Side-chain substitutions in an antibody Fv designed against toxin ParE

The target was toxin ParE from Termititenax aidoneus.

Target sequence: MPADIYRLRIMPQAAEDLDNIFAYISNNLHNPQAAGQLMADIEAAFMTLKNIPYAYPSCSNEYLQKKNYRKLIIKNYMAFYIIQEETKSTLVMRVLYSRRDYEQLL

Starting Fv, with VH and VL each numbered sequentially: VH: QVQLQESGPGLVKPSQTLSLTCTVSGGSLFGRWYDWSWIRQPPGKGLEWIGVIDFFRDTTYSPSLKSRVSISWDTSKNQFSLKLSSVTPADTAVYYCAREENDENGTTIEYWGQGTMVTVSS VL: QSALTQPPSVSGTPGQSVTISCAGANNDNVDFNEISWYQQLPGTAPKLMIYKDSERPSGIPDRFSGSKSGNTASLTISGLQAEDEADYYCASSDDDDRIVFGTGTKLTVL

The predicted pose of the binder on its target:
Amino acid sequence: MPADIYRLRIMPQAAEDLDNIFAYISNNLHNPQAAGQLMADIEAAFMTLKNIPYAYPSCSNEYLQKKNYRKLIIKNYMAFYIIQEETKSTLVMRVLYSRRDYEQLL
Amino acid sequence: QVQLQESGPGLVKPSQTLSLTCTVSGGSLFGRWYDWSWIRQPPGKGLEWIGVIDFFRDTTYSPSLKSRVSISWDTSKNQFSLKLSSVTPADTAVYYCAREENDENGTTIEYWGQGTMVTVSS
Amino acid sequence: QSALTQPPSVSGTPGQSVTISCAGANNDNVDFNEISWYQQLPGTAPKLMIYKDSERPSGIPDRFSGSKSGNTASLTISGLQAEDEADYYCASSDDDDRIVFGTGTKLTVL
């Protein structure tokens, strides 16, 4: 597939989110195999943000919609990202557990 | 706390390939979700950014070095490497590895290795 | 790729303020791109002092301040101290994620 390829940029807070998720599952839940598999699933999903960043829905929440956030769901987690067309970049802003109070964290 | 350490030969002969490795240690972070770069500084001169590798192993290089440089990542060892081919005495410098921090409109370098001097001489 | 020009040297006395400029060529890179500033003490790796034009990382004293106007960024050091004697570099990213460092400024504390 030719056409535009977007550079994926992981924001510092998102990188910390991912590290904390891995550590929680691996160490606190004593399941390093599940932690590793989740990171592989997230990596595969993030690959699509390089090629087809518009494939996932905009957030329907009014606050996040004003900020042009989109969401990508991986198992019980959501990756919140925005697209910068000027630089052909996708910015992953947060990766959070997929429950309801994420607006205050964004 | 993240720590970076350069390793490799301090002396390289002209026309050979300079090869350096950066070992990333400390903290609970994998190198997987960050961008990793090399910077050099010739003696008595300024800083020169060489290039960066992301977690997908996509690379971006300085235009002046692009034809001679490659950066690669070894996820099994939490290491990344610089290869600079066809070196001349002009490539003599302190070489730093670094972790890049992305912001919405820019990139900064908060974590630097201590640097390693590489001399290109016969 | 754009050059970032800094004065080769600046000097001041303890307690004074000094300002180090960082000017882009006749293009828009400095206006639109975030500028960072690095301090390099002799024999050491650079240390991030300012990012996002004016933000300080944790642990950096507020006497270090950054600003940007037009095609010029500035690092201002107030209350100059002997330990501030170092080389200072500005840096910017271009549209292809390449980082460009400024030419560097040697600060001497008299």
């Amino acid at each position: 597939m030719p056409a535009d390829i977007y550079r994926l940029r992981i924001m510092p807070q998102a990188a910390e989110d991912l590290d904390n998720i891995f550590a929680y599952i691996s160490n606190n839940l004593h399941n390093p195999q599940a932690a590793g598999q989740l990171m592989a699933d997230i990596e595969a999903a993030f690959m699509t943000l390089k090629n087809i960043p518009y494939a996932y829905p905009s957030c329907s929440n009014e606050y996040l919609q004003k900020k042009n956030y989109r969401k990508l769901i991986i198992k019980n987690y959501m990756a919140f990202y925005i697209i910068q067309e000027e630089t052909k970049s996708t910015l992953v802003m947060r990766v959070l557990y997929s429950r309801r109070d994420y607006e205050q964290l964004l | 706390q993240v720590q970076l350490q350069e390793s490799g030969p301090g002396l390289v002969k002209p026309s050979q390939t300079l090869s350096l490795t950066c070992t990333v240690s400390g903290g609970s972070l994998f190198g997987r979700w960050y961008d990793w770069s090399w910077i050099r500084q010739p003696p008595g001169k300024g800083l020169e950014w060489i290039g960066v590798i992301d977690f997908f192993r996509d690379t971006t290089y300085s235009p002046s070095l692009k034809s001679r440089v490659s950066i690669s990542w070894d996820t099994s060892k939490n290491q990344f490497s610089l290869k600079l081919s066809s070196v001349t005495p002009a490539d003599t410098a302190v070489y730093y590895c670094a972790r890049e921090e992305n912001d919405e409109n820019g990139t900064t370098i908060e974590y630097w290795g201590q640097g390693t001097m590489v001399t290109v001489s016969s | 790729q754009s050059a970032l020009t800094q004065p080769p040297s600046v000097s001041g006395t303890p307690g004074q303020s000094v300002t180090i400029s960082c000017a882009g060529a006749n293009n828009d890179n400095v206006d639109f791109n975030e500028i960072s500033w690095y301090q390099q003490l002799p024999g050491t790796a650079p240390k991030l002092m300012i990012y996002k034009d004016s933000e300080r990382p944790s642990g950096i004293p507020d006497r270090f301040s950054g600003s940007k106007s037009g095609n010029t960024a500035s690092l201002t050091i107030s209350g100059l101290q002997a330990e501030d004697e170092a080389d200072y570099y500005c840096a910017s990213s271009d549209d292809d994620d390449r980082i460009v460092f400024g030419t560097g400024t040697k600060l001497t504390v008299l």

All structures were predicted, and computation, not experiment, decided whether a substitution strengthened, weakened or maintained binding.

The first variant combined VH Tyr34Leu/Phe56Ile, and the modelled interface deteriorated. In the parent, VH Tyr34 in CDR-H1 lay against target Ala15, while VH Phe56 in CDR-H2 sat among target Leu8, Phe46, Met47 and Lys50. The variant could not be placed reliably on the target. Smaller aliphatic groups may cover these surfaces less well than aromatic rings, but the two effects were not separated.

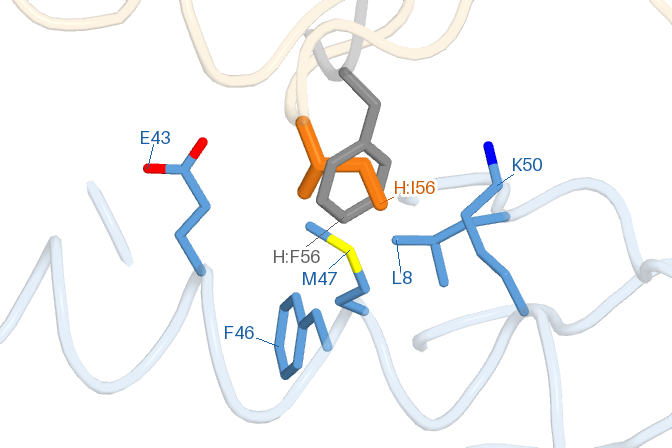
VH Phe56Ile is shown with the old side chain in gray, the new one in orange, and target Leu8, Glu43, Phe46, Met47 and Lys50 in blue. Throughout, dashed lines are the polar contacts of just the one model drawn; the discussion ignores those that don't recur across predictions.

With VH Tyr34Pro/Glu104Asp, the modelled interface deteriorated severely, and no dependable binding mode emerged. Proline removed the ring that met target Ala15 and may have distorted CDR-H1. Aspartate shortened a CDR-H3 side chain that had rested on target Leu91.

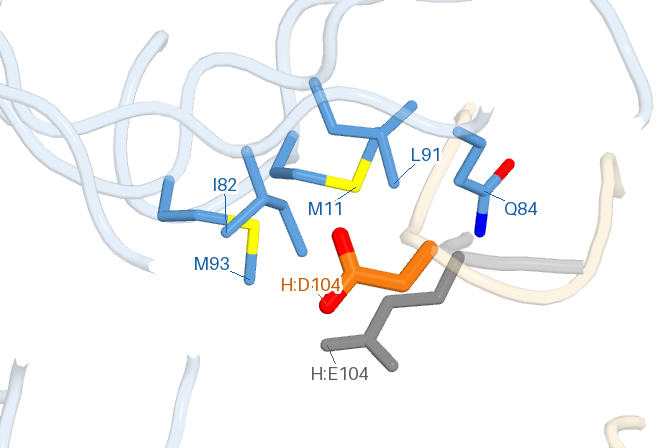
VH Glu104Asp is shown with target Met11, Gln84, Leu91 and Met93.

VH Asn102Tyr, made alone, caused the modelled interface to deteriorate. The parent's asparagine, in CDR-H3, formed a hydrogen bond with target Arg9. A bulky ring probably could not reproduce the geometry of the small amide, although the variant's structure was too uncertain to show this.

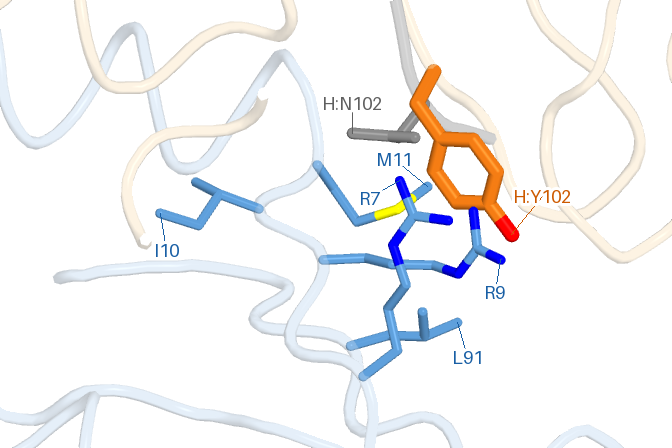
VH Asn102Tyr is shown with target Arg7, Arg9, Ile10 and Met11.

The modelled interface was next tested with VH Leu29Val/Glu104Ala, and it deteriorated. VH Leu29 had only grazed target Asp19, whereas VH Glu104 had leaned on target Leu91. Both side chains became shorter, which may have cost contact area, but no trustworthy complex was obtained.

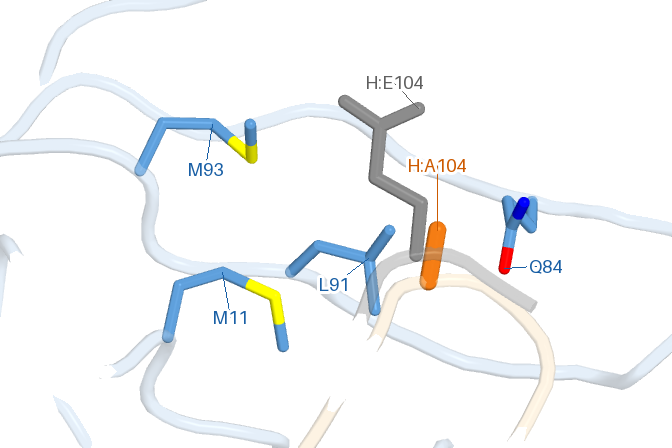
VH Glu104Ala is shown with target Met11, Gln84, Leu91 and Met93.

VH Leu29Tyr/Arg32Lys changed two CDR-H1 positions, and the modelled interface improved. Where leucine had hardly reached the target, tyrosine lay against target Phe22 and Met39, a nonpolar surface well suited to an aromatic ring. Lysine kept the arginine's salt bridge to target Glu43 and also packed against that residue. Nearby, VH Phe30 lost its contact with target Phe22, and VH Phe55 gained one with target Glu43. Either substitution could have contributed, and both passed into the new parent.

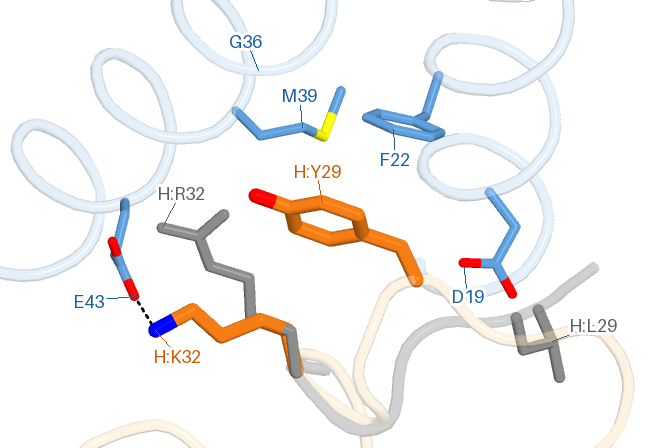
VH Leu29Tyr/Arg32Lys is shown with target Asp19, Phe22, Met39 and Glu43.

The single CDR-H2 substitution VH Phe55Val improved the modelled interface greatly. Phenylalanine had touched target Leu8, Ile10, Glu43 and Phe46. Valine retained only the Ile10 contact, while neighboring VH Phe56 gained one with target Glu43. The contacts alone did not explain so large a gain. Possibly two adjacent rings had crowded the same patch, and a compact hydrophobic residue let the remaining one settle better. This variant became the parent.

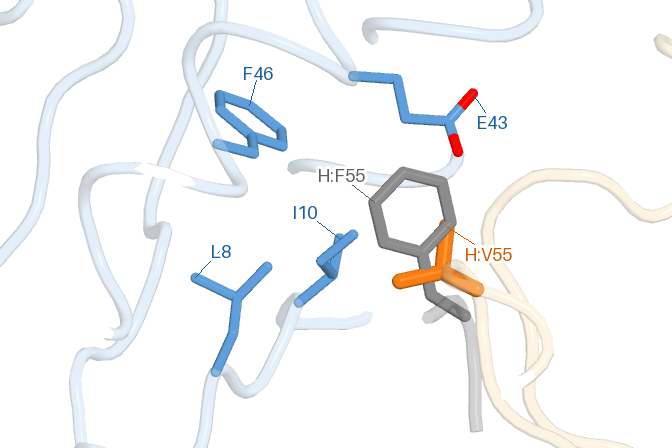
VH Phe55Val is shown with target Leu8, Ile10, Glu43 and Phe46.

When VH Asn102Arg/VL Asp97Ser was introduced, the modelled interface deteriorated. In this parent, VH Asn102 made hydrogen bonds to target Arg9 and to the backbone of target Ile10. Arginine gave these up and set its positive charge beside that of Arg9. In CDR-L3, serine lost the aspartate's salt bridges to target Arg7 and Arg9. VL Asp96 picked up a salt bridge to Arg7, but VH Val55 lost contact with Ile10. Both substitutions made the binder more positive opposite a basic strand, a likely reason for the result.

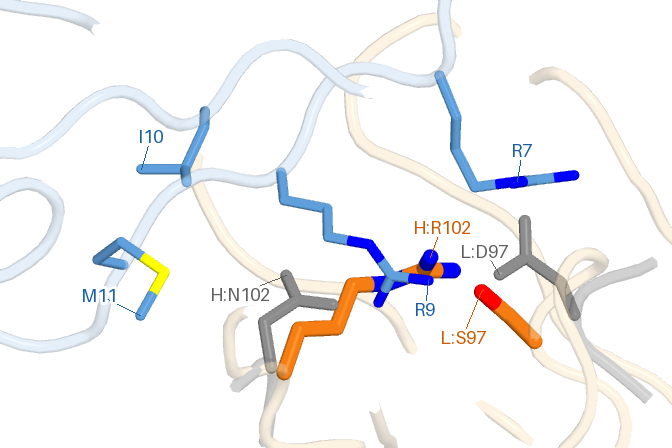
VH Asn102Arg/VL Asp97Ser is shown with target Arg7, Arg9, Ile10 and Met11.

VH Trp33His/VL Asp96Tyr brought a large deterioration of the modelled interface and left the Fv without a reliable position. VH Trp33, in CDR-H1, had filled a mostly hydrophobic pocket formed by target Ile10, Ala15, Leu18, Met39, Ile42, Glu43 and Phe46. VL Asp96 had merely brushed target Arg7. Exchanging the indole for a smaller, more polar imidazole was therefore the likelier cause, though it was not tested alone.

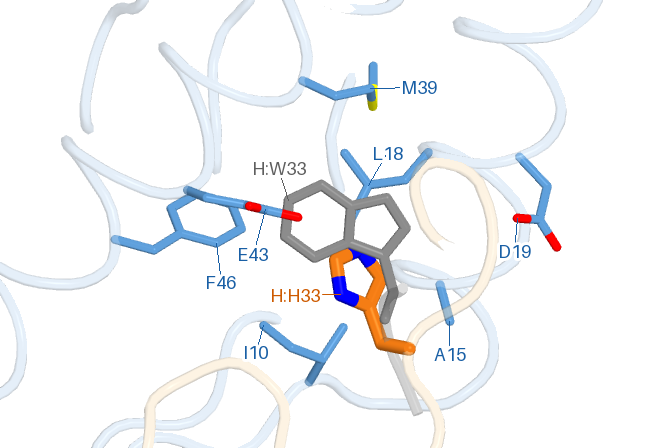
VH Trp33His is shown with target Ile10, Ala15, Leu18, Met39 and Phe46.

In the VH Tyr29Leu/Tyr34Asn variant, the modelled interface deteriorated sharply. The first substitution restored the original leucine, removing the ring that met target Phe22 and Met39. The second removed a tyrosine that covered target Ala15 and, in this parent, hydrogen-bonded to target Asp19. Asparagine is polar but probably too short to do both jobs. The new contacts could not be assigned with confidence.

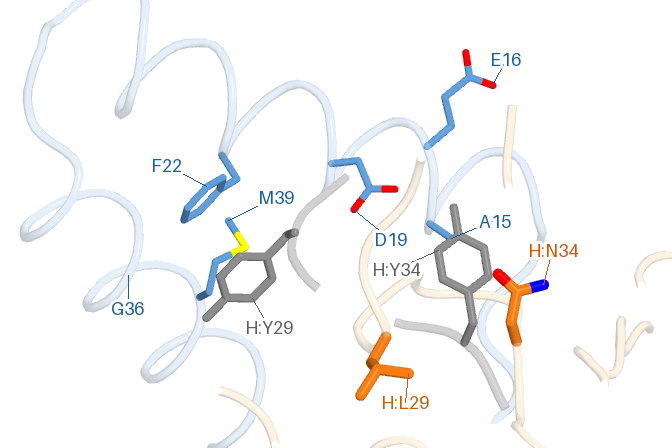
VH Tyr29Leu/Tyr34Asn is shown with target Ala15, Asp19, Phe22 and Met39.

VH Tyr29Phe/Lys32Arg was a chemically conservative pair, and the modelled interface deteriorated. Phenylalanine still met target Phe22 but no longer Met39. Arginine kept the salt bridge to target Glu43 but packed against Met39 instead of Glu43. Thus even preserving an aromatic ring and a positive charge did not suffice. The tyrosine hydroxyl, the shape of lysine, or both may have mattered.

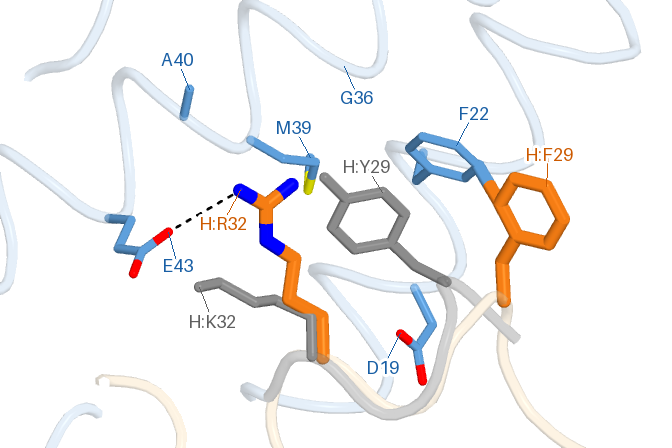
VH Tyr29Phe/Lys32Arg is shown with target Phe22, Met39 and Glu43.

The combination VH Asn102Tyr/VL Asp95Ser led to a deterioration of the modelled interface. Tyrosine lost the hydrogen bonds to target Arg9 and Ile10 and only skimmed target Arg9, Met11 and Pro12. VL position 95, previously in marginal contact with target Arg7, now made a backbone hydrogen bond to it, and VL Asp96 added a backbone hydrogen bond and a salt bridge to the same arginine. These gains apparently did not make up for the loss in CDR-H3.

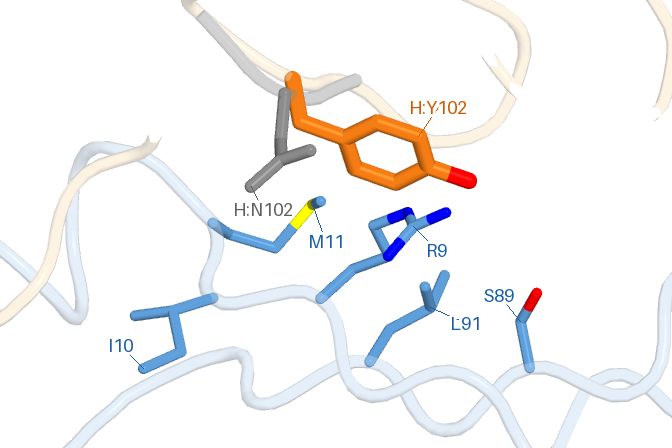
VH Asn102Tyr is shown with target Arg9, Ile10, Met11 and Leu91.

After VH Trp33Arg/Asn105Tyr, the modelled interface deteriorated greatly, with no convincing arrangement of the complex. VH Asn105 had been peripheral, making only light contact with target Arg9, Gln84 and Thr87. The more plausible cause lay at VH position 33, where arginine offered a charged group to a largely nonpolar pocket.

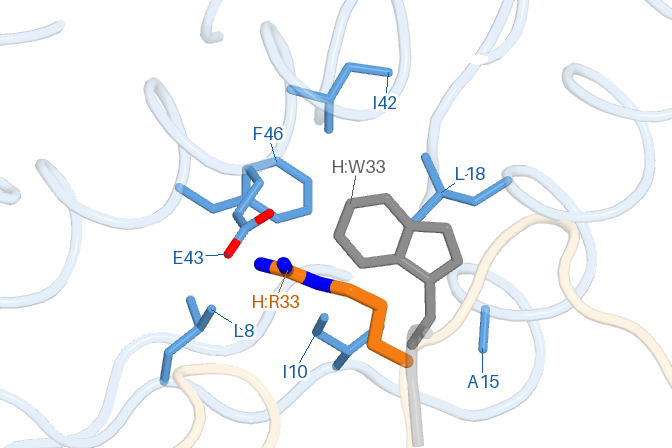
VH Trp33Arg is shown with target Ile10, Leu18, Ile42, Glu43 and Phe46.

VH Ser28Thr/Asn105His left the modelled interface essentially unchanged. Serine had just reached target Asp19, whereas threonine rested on target Ala23. Histidine, like the asparagine before it, stayed at the margin, near target Gln84 and Glu86. VH Asn102 gained packing against target Arg9, and VH Val55 lost it against target Ile10. These edge positions seemed tolerant of modest changes, and the parent was retained.

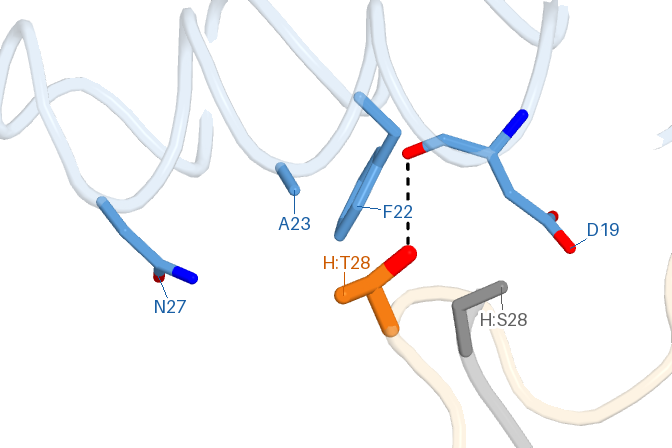
VH Ser28Thr is shown with target Asp19, Phe22, Ala23 and Asn27.

The adjacent substitutions VH Trp33Lys/Tyr34Asn made the modelled interface deteriorate severely. Together they removed the indole from the target's hydrophobic pocket and the phenol from target Ala15 and Asp19. No reliable complex was predicted, presumably because a flexible charged chain and a short amide could not replace these broad surfaces.

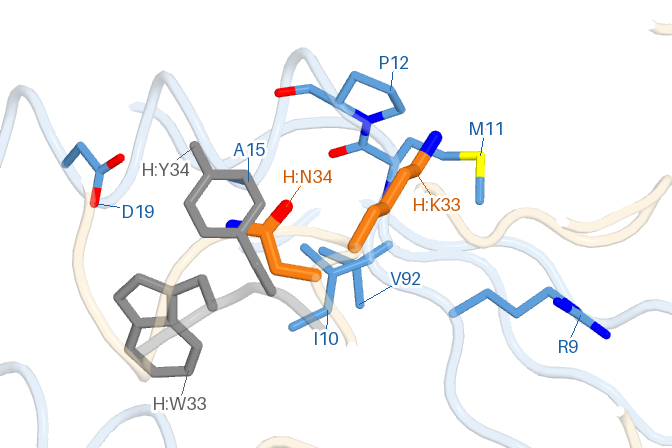
VH Trp33Lys/Tyr34Asn is shown with target Ile10, Pro12, Ala15 and Asp19.

With VH Trp33Ile/Asp103Trp, the modelled interface again deteriorated greatly. Of all the target residues lining the pocket, isoleucine reached only Leu18. At VH position 103, where aspartate had lightly touched target Arg9 and Met11, tryptophan lay against target Pro12 and made a backbone hydrogen bond to Arg9. However, VH Asn102 lost its hydrogen bonds to target Arg9 and Ile10. The result suggested that the pocket required size as well as hydrophobicity, although the disturbance in CDR-H3 may have shared the blame.

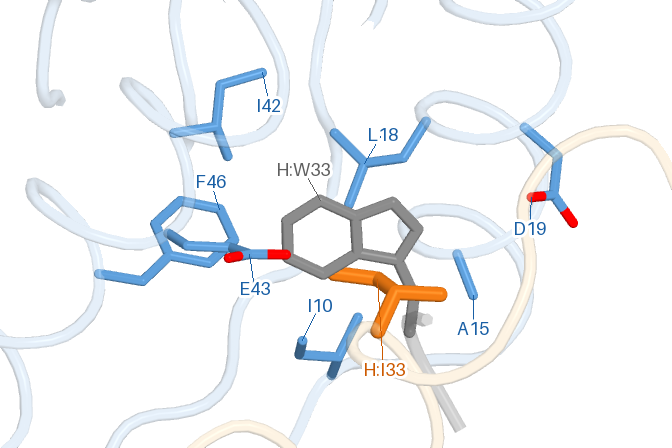
VH Trp33Ile is shown with target Ile10, Ala15, Leu18, Ile42 and Phe46.

VH Asn102Tyr was then made alone in the current parent, and the modelled interface deteriorated. The ring packed against target Arg9, but the hydrogen bonds to that residue and to the target Ile10 backbone disappeared, and VL Asp97 no longer packed against target Arg7. With no accompanying substitution, this variant supported the inference that well-placed hydrogen bonds were worth more here than added bulk.

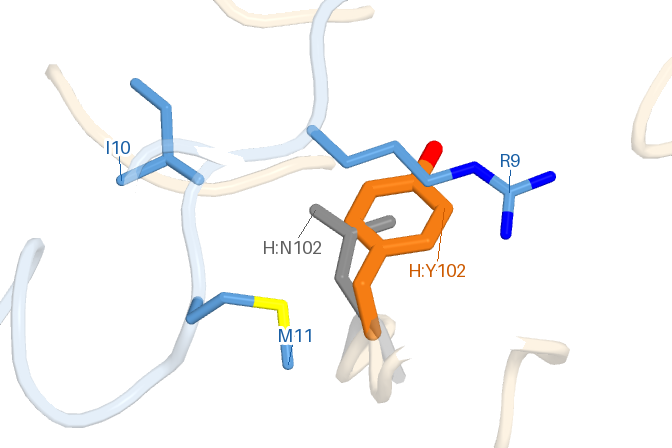
VH Asn102Tyr is shown with target Arg9, Ile10 and Met11.

On introduction of VH Ser28Gly/VL Asp95Pro, the modelled interface improved. Glycine gave up the serine's slight contact with target Asp19 and made no consistent contact of its own. In CDR-L3, where aspartate had scarcely met target Arg7, proline packed against target Thr87 and formed backbone hydrogen bonds with target Arg7 and Arg9. VL Asp97 lost its packing against Arg7 but kept its salt bridges. Proline may have held the loop in a shape that presented a carbonyl to the arginines, though a contribution from glycine could not be excluded. Both substitutions were kept.

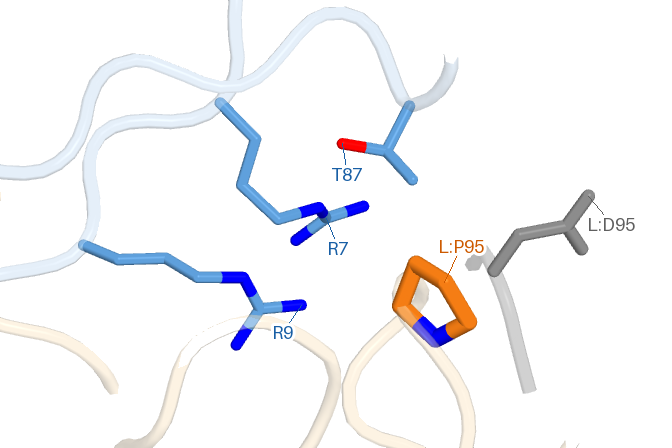
VL Asp95Pro is shown with target Arg7, Arg9 and Thr87.

That variant was the best overall. It carried VH Ser28Gly/Leu29Tyr/Arg32Lys/Phe55Val and VL Asp95Pro, and its interface, modelled with confidence, was greatly improved over that of the starting Fv.

Final sequence: VH: QVQLQESGPGLVKPSQTLSLTCTVSGGGYFGKWYDWSWIRQPPGKGLEWIGVIDVFRDTTYSPSLKSRVSISWDTSKNQFSLKLSSVTPADTAVYYCAREENDENGTTIEYWGQGTMVTVSS VL: QSALTQPPSVSGTPGQSVTISCAGANNDNVDFNEISWYQQLPGTAPKLMIYKDSERPSGIPDRFSGSKSGNTASLTISGLQAEDEADYYCASSDPDDRIVFGTGTKLTVL

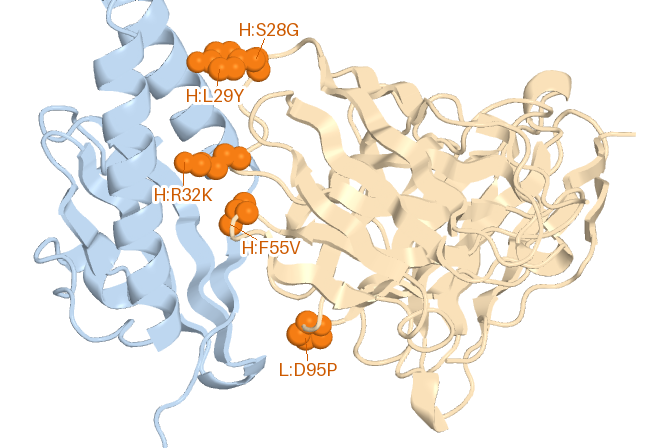
The whole final complex is shown with the target in pale blue, the Fv in pale orange, and the side chains that differ from the start as orange spheres.

Taken together, the predictions favored a binder that covered the target's hydrophobic, largely helical surface with aromatic side chains. VH Trp33 filled the central pocket, VH Phe56 met target Leu8, Phe46 and Met47, VH Tyr29 lay on target Phe22, and VH Tyr34 engaged target Ala15 and Asp19. Beside these rings, a small valine was strongly preferred to phenylalanine at VH position 55. Complementary charges bordered the patch, with VH Lys32 opposite target Glu43 and VH Asp58 opposite target Lys50.

Along the strand bearing target Arg7 and Arg9, the predictions favored hydrogen bonds and negative charge, supplied by the amide of VH Asn102, the backbone of VL Pro95 and the carboxylates of VL Asp96 and Asp97, with VH Glu104 resting nearby on target Leu91. They disfavored variants that put a smaller or charged residue at VH 33, removed the ring at VH 29, 34 or 56, shortened VH 104, placed a bulky residue at VH 102, or brought positive charge toward the target's arginines.